# Editing a nanobody against a thioesterase

The target is a thioesterase from Chloroflexota: MVLLMERAGVAAVDPLLPEGYLTVGAHLDVRHLAPTPVGFEVVARAELLEVDGRALTFRVTLHDGTELAGEGLHRRAIVSLERFGQRVAEKAKQRE

The binder starts as this nanobody, numbered sequentially along its chain: DVQLVESGGGLVQPGGSLRLSCAASGDVPVPIIAGWYRQAPGKQRELVATIDGDGDADYADSVKGRFTISRDNAKNTVYLQMNSLRPEDTAVYYCNAFILPRRGPAGSYWGQGTLVTVSS

Here is the predicted structure of the unmutated complex.
Amino acid sequence: MVLLMERAGVAAVDPLLPEGYLTVGAHLDVRHLAPTPVGFEVVARAELLEVDGRALTFRVTLHDGTELAGEGLHRRAIVSLERFGQRVAEKAKQRE
Amino acid sequence: DVQLVESGGGLVQPGGSLRLSCAASGDVPVPIIAGWYRQAPGKQRELVATIDGDGDADYADSVKGRFTISRDNAKNTVYLQMNSLRPEDTAVYYCNAFILPRRGPAGSYWGQGTLVTVSS
């Protein structure tokens, strides 16, 4: 459930960003509304609801072919690969 | 409907300056992320500069130190200040923005382009 909802958020936004940008997941708050039997196909959807600077809030849903099986909010942040890579490299140097 | 309109292009001598503007029309929030691209004749379009929703910018190496992207959220406008212009900066400059409109899904929008010619 959670992985598909995160992938739905990526699919909704990342292709629309400039080269060198993507989103990273920051938060997922979902409710499991109904059980899904083994073998059912599930579809996750993400709708962008709100933007605050680089922060994005999605409504996420999961359908199992018969009913709504889960829903909630998912938050992602837009990041620059170049700047994010520099932050990771700088943080790694601090481990010495 | 969201429309982006570029302005500020023209003919300028090497070493000169121009300021490009990209204004969003319609009842829309400020862009989530915006950028300037350029396309010279016979070449692929390339990313020149971007500015995100927090105001942080990235630049192509070929323009670092010469170009500055900025935004004025009150006017819903993105700018590209181009200094120390060179003949190789000659291109059609396009504005691009990722916007969540008040109605409908988020989308990527493009302007029609403004021509910059750097020549003596």

All structures and outcomes here come from computation, and none has been measured in an experiment.

## I33M

Binder Ile33, in CDR1, rests against target Pro18 and Tyr21. What does a longer, more flexible methionine do there?

The design ranks about the same, so Ile33 stays. Methionine keeps both partners and also reaches target Ile78, but its flexibility may offset the added contact.

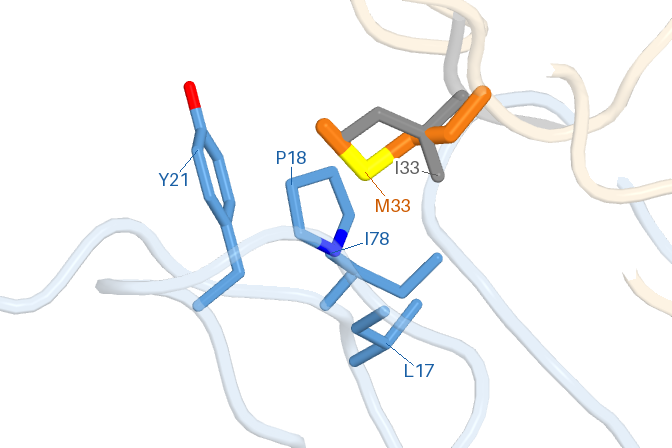
I33M, with the old side chain in gray, the new one in orange, and target Pro18, Tyr21 and Ile78 in blue. Dashes in these pictures mark polar contacts in a single prediction; some don't hold up in repeat predictions, and the text doesn't count them.

## P31I and A106P

Binder Pro31 has no stable target partner, and Ala106, in CDR3, only grazes target Leu16 and Leu48. What happens when one loop loses a proline and another gains one?

The pair ranks higher and is carried forward. Ile31 still has no steady partner, but Pro106 settles on target Leu48, and binder Val30 now meets target Val51. Better hydrophobic packing is a plausible reason, though neither edit can take the credit alone.

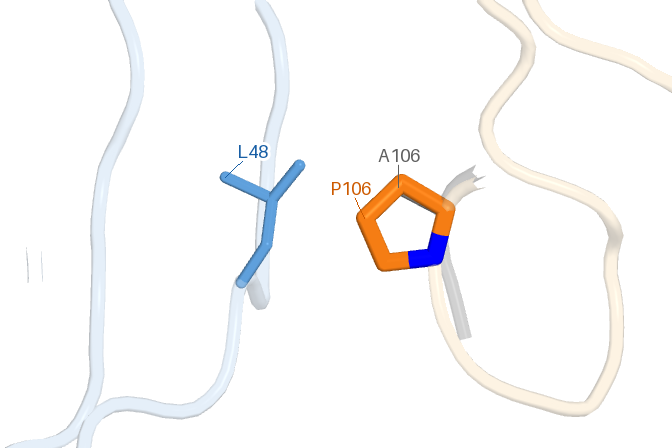
A106P beside target Leu48.

## D54E

Binder Asp54, in CDR2, lies against target Gly53 and Arg54 and forms a salt bridge with the arginine. Does the length of this acid matter?

The ranking hardly moves, and Asp54 is retained. Glutamate touches the same residues without the salt bridge, which suggests that this particular charge pair is dispensable.

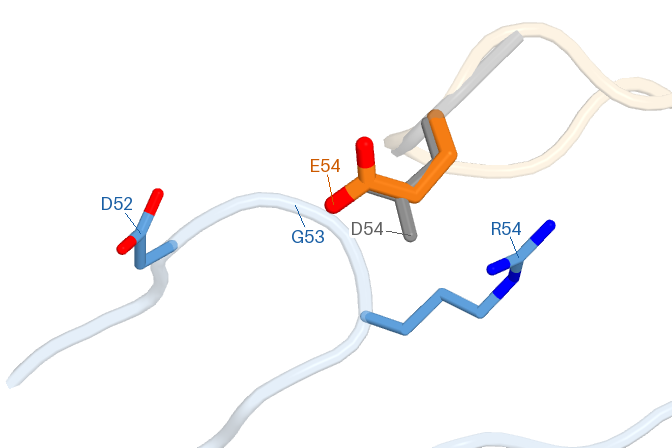
D54E near target Gly53 and Arg54.

## G53A, L100Y and S108I

Binder Gly53 brushes the target's own Gly53 and Arg54. In CDR3, Leu100 sits on target Leu48 and Val51, while Ser108 skims target Leu16. How do larger residues at all three positions fare?

They rank far worse and are dropped. The binder cannot be placed reliably on the target, so there are no contacts to show which edit is responsible.

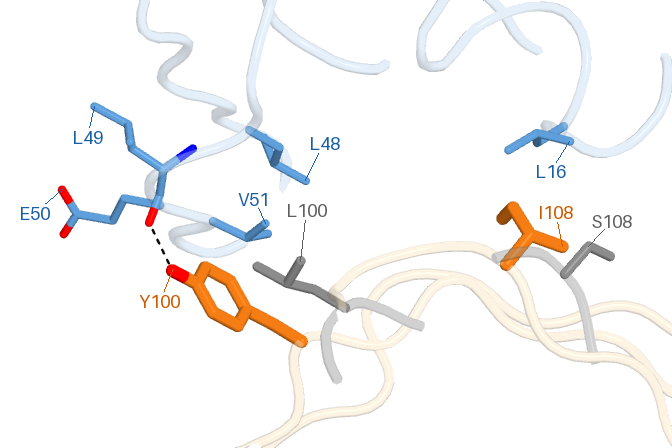
L100Y and S108I with target Leu16, Leu48 and Val51.

## T50F, A57G and F98W

Binder Thr50 contacts target Pro18 and Tyr21, hydrogen bonding to the tyrosine. Binder Ala57 just reaches target Arg83, and binder Phe98 covers target Val13, Leu16 and Leu17. What comes of more aromatic bulk plus a flexible glycine?

This combination is expected to hurt greatly and is discarded. No dependable binding geometry emerges. Crowding by the rings is conceivable, but so is a loosened CDR2.

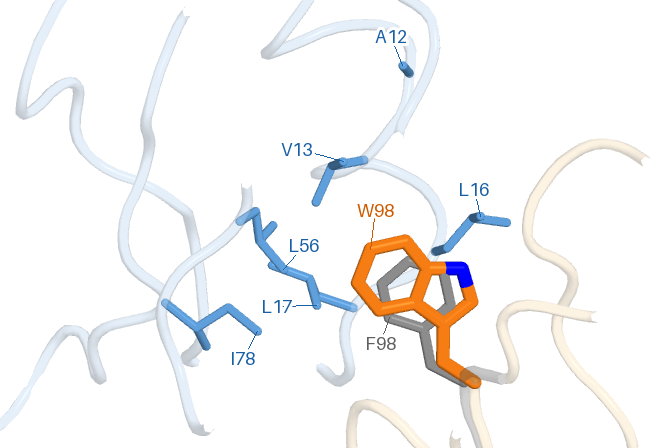
F98W among target Val13, Leu16 and Leu17.

## P29R

Binder Pro29, in CDR1, makes no lasting contact with the target. What does a long, positively charged arginine change?

The design ranks better and becomes the best design so far. Arg29 hydrogen bonds to the backbone of target Leu49, probably giving CDR1 an extra anchor beside the hydrophobic patch of target Leu48 and Val51.

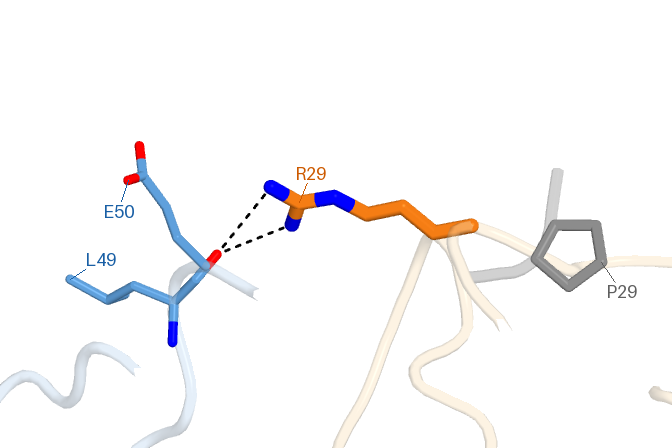
P29R next to target Leu49 and Glu50.

## L100F

In the best design so far, binder Leu100 leans on target Leu48. How does an aromatic ring compare?

The two rank about level, and leucine remains. Phenylalanine spreads across target Leu48, Leu49 and Val51, so this strand seems to accept either hydrophobic residue without rewarding wider coverage.

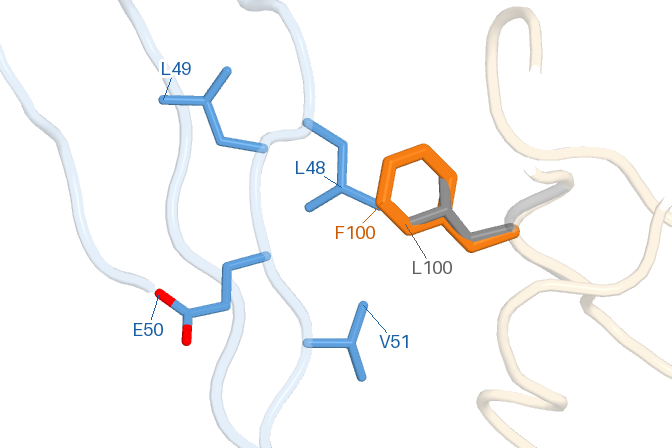
L100F along the target strand from Leu48 to Val51.

## G53I and S108W

Binder Gly53 and Ser108 make only glancing contact, with target Gly53 and Leu16 respectively. What if both become large and hydrophobic?

The design ranks far lower, and neither edit is kept. Without a trustworthy model of the complex, contacts cannot explain the fall, though this design and the one containing G53A both enlarge these same positions.

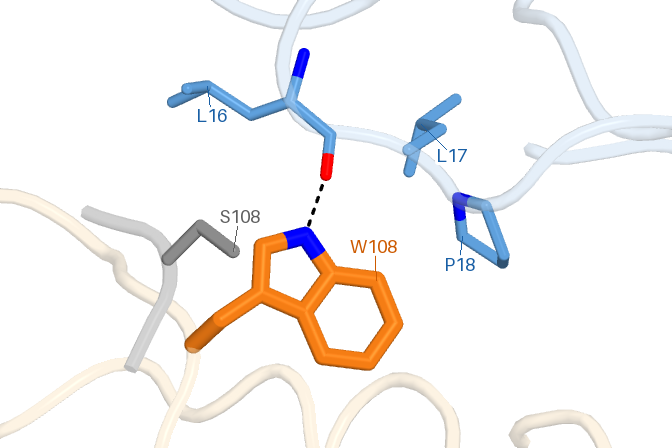
S108W near target Leu16, Leu17 and Pro18.

## R29P and L100R

Binder Arg29 bonds to the backbone of target Leu49, and binder Leu100 touches target Leu48. What happens if the arginine effectively moves from CDR1 to CDR3?

The result ranks much worse and is set aside. Arg100 lies along target Leu48 and Leu49 and hydrogen bonds to their backbone, but Pro29 has no stable partner, and binder Asp52 stops packing against target Arg54. Undoing P29R likely explains part of the loss, and a charge on a hydrophobic patch may add to it.

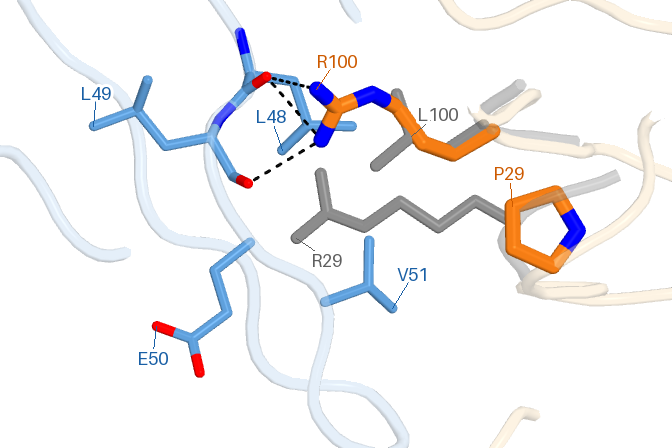
L100R and R29P with target Leu48, Leu49 and Val51.

## R29L and L100K

Start again from binder Arg29 on the backbone of target Leu49 and binder Leu100 on target Leu48. How do leucine and lysine serve in their places?

They rank lower, leaving the best design so far unchanged. Lys100 still meets target Leu48, but the Leu29 side chain cannot hydrogen bond and finds no steady contact. The missing anchor is a likely cost, perhaps along with lysine's charge.

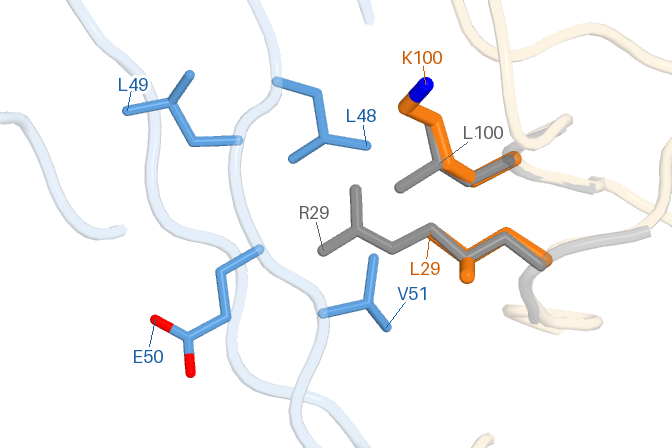
L100K and R29L facing target Leu48, Leu49 and Glu50.

## D52E and D56S

Binder Asp52 and Asp56 each form salt bridges with target Arg54 and Arg83, and Asp52 also presses against Arg54. What follows from lengthening one acid and neutralizing the other?

The edits are expected to hurt and are not adopted. Glu52 keeps its bridges and touches target Tyr21, Ser56 offers only a hydrogen bond to target Arg54, and binder Asp54 loses its packing with target Gly53. The longer acid may shift CDR2, although its effect cannot be separated from serine's.

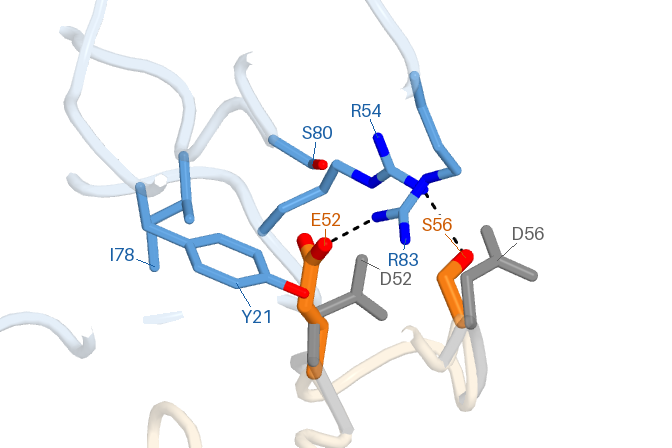
D52E and D56S with target Tyr21, Arg54 and Arg83.

## T50V, D56Q and F98V

Binder Thr50 touches target Pro18 and hydrogen bonds to Tyr21, binder Asp56 pairs with target Arg54 and Arg83, and binder Phe98 spans target Val13, Leu16 and Leu17. Where does removing a hydroxyl, a charge and a ring lead?

The design ranks higher, and all three edits are carried forward. Val50 packs against target Pro18 and Tyr21 without the hydrogen bond, Gln56 merely grazes Arg83, and Val98 retains only Leu16, which binder Pro106 now also presses against. These mostly reduced contacts do not explain the gain. Possibly the surfaces seat better, or fewer polar groups must shed water.

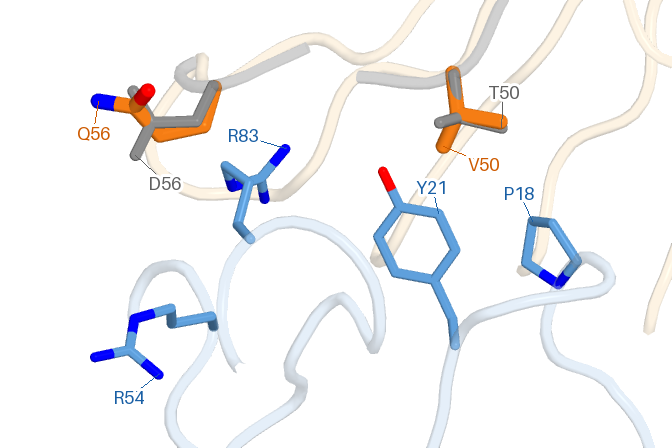
T50V and D56Q with target Pro18, Tyr21, Arg54 and Arg83.

## G53N and L100T

Binder Gly53 lightly touches target Gly53 and Arg54, while binder Leu100 rests on target Leu48. What do small polar residues bring to these sites?

The design ranks far worse and is dropped. Asn53 hydrogen bonds to the backbone of target Gly53, and binder Gln56 to target Arg54. However, binder Asp52 loses its bridge to target Arg83, binder Asp54 no longer packs against Arg54, and Thr100 scarcely reaches target Leu48 and Val51. The new bonds apparently cannot repay the disturbed fit.

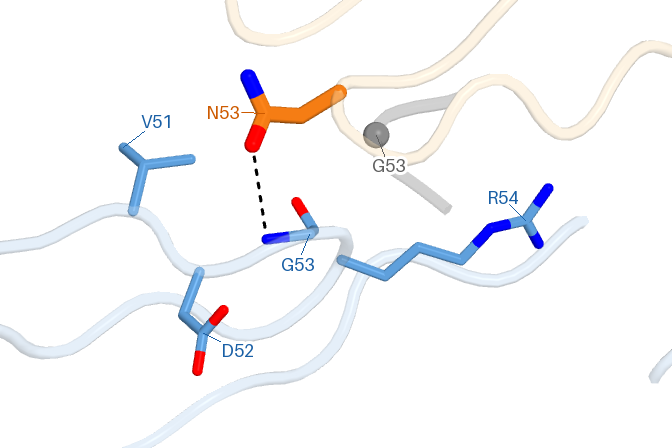
Binder G53N opposite target Gly53 and Arg54.

## V30I, G53L and L100F

Binder Val30 contacts target Val51, binder Gly53 skims target Gly53 and Arg54, and binder Leu100 meets target Leu48. What is the effect of more hydrophobic bulk at each?

Together the edits rank lower, and none is kept. Ile30 stays on target Val51, Leu53 meets Gly53, Phe100 covers Leu48, Leu49 and Val51, and binder Gln56 settles on Arg83. Again binder Asp52 loses its bridge to target Arg83, and binder Asp54 its packing with Arg54. Since L100F alone was neutral earlier, the CDR2 changes cast suspicion on G53L.

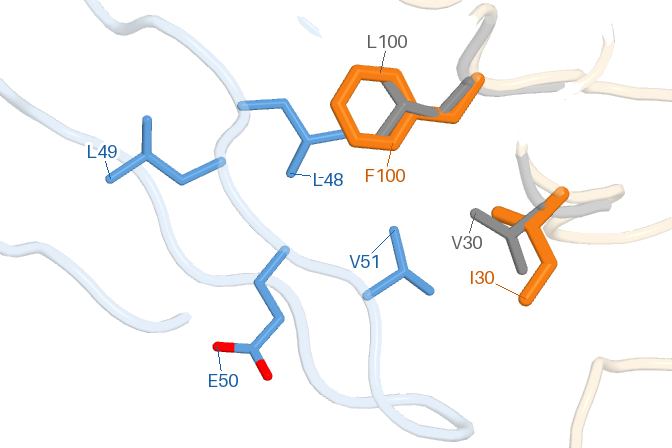
L100F and V30I beside target Leu48, Leu49 and Val51.

## G53Y

Binder Gly53 sits at the edge of contact with target Gly53 and Arg54. What does tyrosine do here with no accompanying edit?

It is expected to hurt badly, so glycine stays. Tyr53 lies against target Gly53, but binder Asp54 loses both packing and salt bridge with target Arg54. A side chain here probably pushes CDR2 out of position, or prevents a backbone turn that glycine makes easily.

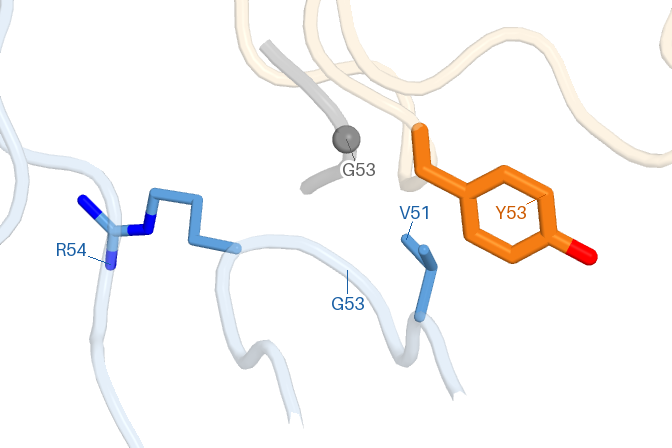
Binder G53Y with target Val51, Gly53 and Arg54.

## G53E and D58Y

Binder Gly53 brushes target Gly53 and Arg54. Binder Asp58 hydrogen bonds to target Tyr21 and Ser80 and pairs with Arg83, though it lies near the like-charged Glu82. What if position 53 gains an acid as position 58 loses one?

The design ranks much lower and is discarded. Glu53 bonds to the backbone of target Gly53, while Tyr58 only grazes target Tyr21 and Glu82. Binder Asp52 again loses its bridge to target Arg83, and binder Asp54 its packing with Arg54. That pattern points to the lost glycine, though tyrosine may contribute.

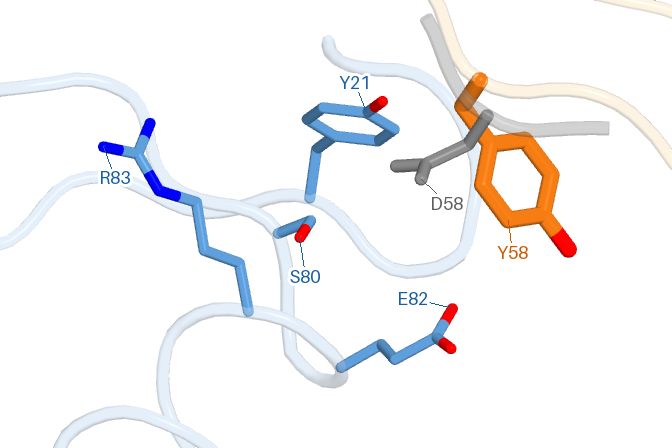
D58Y among target Tyr21, Ser80, Glu82 and Arg83.

## I33M and D58N

Binder Ile33 sits on target Pro18 and Tyr21, and binder Asp58 engages target Tyr21, Ser80 and Arg83, close to Glu82. How does methionine fare alongside a neutral amide?

The ranking is essentially unchanged, and neither edit is adopted. Met33 again adds target Ile78, while Asn58 keeps only the hydrogen bond to target Tyr21. Relief from repulsion by target Glu82 may balance the lost attractions.

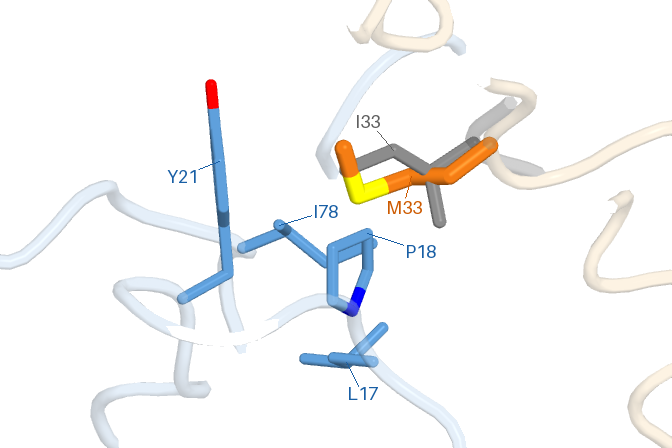
I33M beside target Pro18, Tyr21 and Ile78.

## D58N and V98L

Binder Asp58 has the same partners, target Tyr21, Ser80 and Arg83, and binder Val98 touches target Leu16. What happens when the amide comes with a larger residue at 98?

This design also ranks about the same and is not carried forward. Asn58 bonds to target Tyr21, and Leu98 reaches only Leu16. Binder Asp52 loses its bridge to target Arg83 and binder Pro106 its packing with Leu16, so neither contact appears essential.

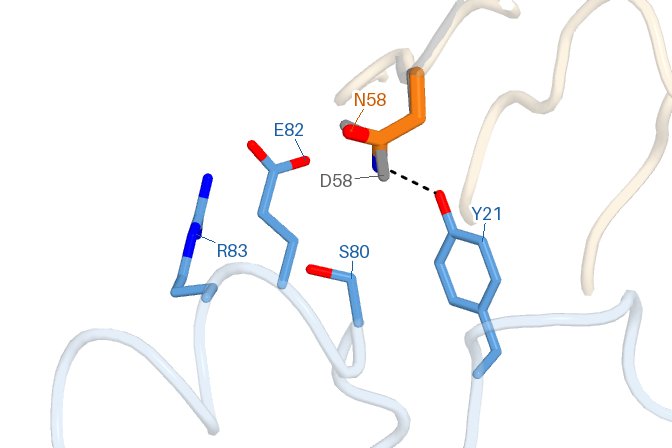
D58N with target Tyr21, Ser80, Glu82 and Arg83.

## What this target wants from a binder

The best design overall carries P29R, P31I, T50V, D56Q, F98V and A106P. It ranks far higher than the start, and its interface is predicted with confidence.

Its sequence is: DVQLVESGGGLVQPGGSLRLSCAASGDVRVIIIAGWYRQAPGKQRELVAVIDGDGQADYADSVKGRFTISRDNAKNTVYLQMNSLRPEDTAVYYCNAVILPRRGPPGSYWGQGTLVTVSS

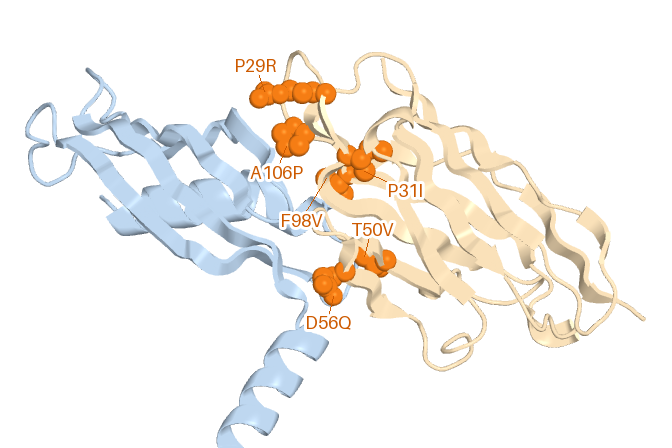
The final complex, with the target in pale blue, the binder in pale orange, and side chains that differ from the start as orange spheres.

The predictions favor moderately sized hydrophobic residues on the target's nonpolar patches. Binder Val30 and Ile32 cover target Val51, binder Ile33 and Val50 cover target Pro18 and Tyr21, and binder Val98, Leu100, Pro106 and the small Ser108 share target Leu16 and Leu48. Extra bulk at binder positions 33, 98 or 100 shows no benefit.

Among polar contacts, they favor arginine at binder position 29, reaching the backbone of target Leu49. Binder Asp52, Asp54 and Asp58 complement target Arg54 and Arg83, yet individual salt bridges seem negotiable, and neutral amides are tolerated at 56 and 58.

Above all, the predictions favor keeping binder Gly53: every design that replaces it ranks lower, although only tyrosine is tested alone. With less certainty, because the edits come in groups, they disfavor charged or polar residues at 100, bulky ones at 108, added aromatic bulk at 50 and 98, and D52E paired with D56S. On this target, a new contact seems worth having only if the surrounding loops keep their fit.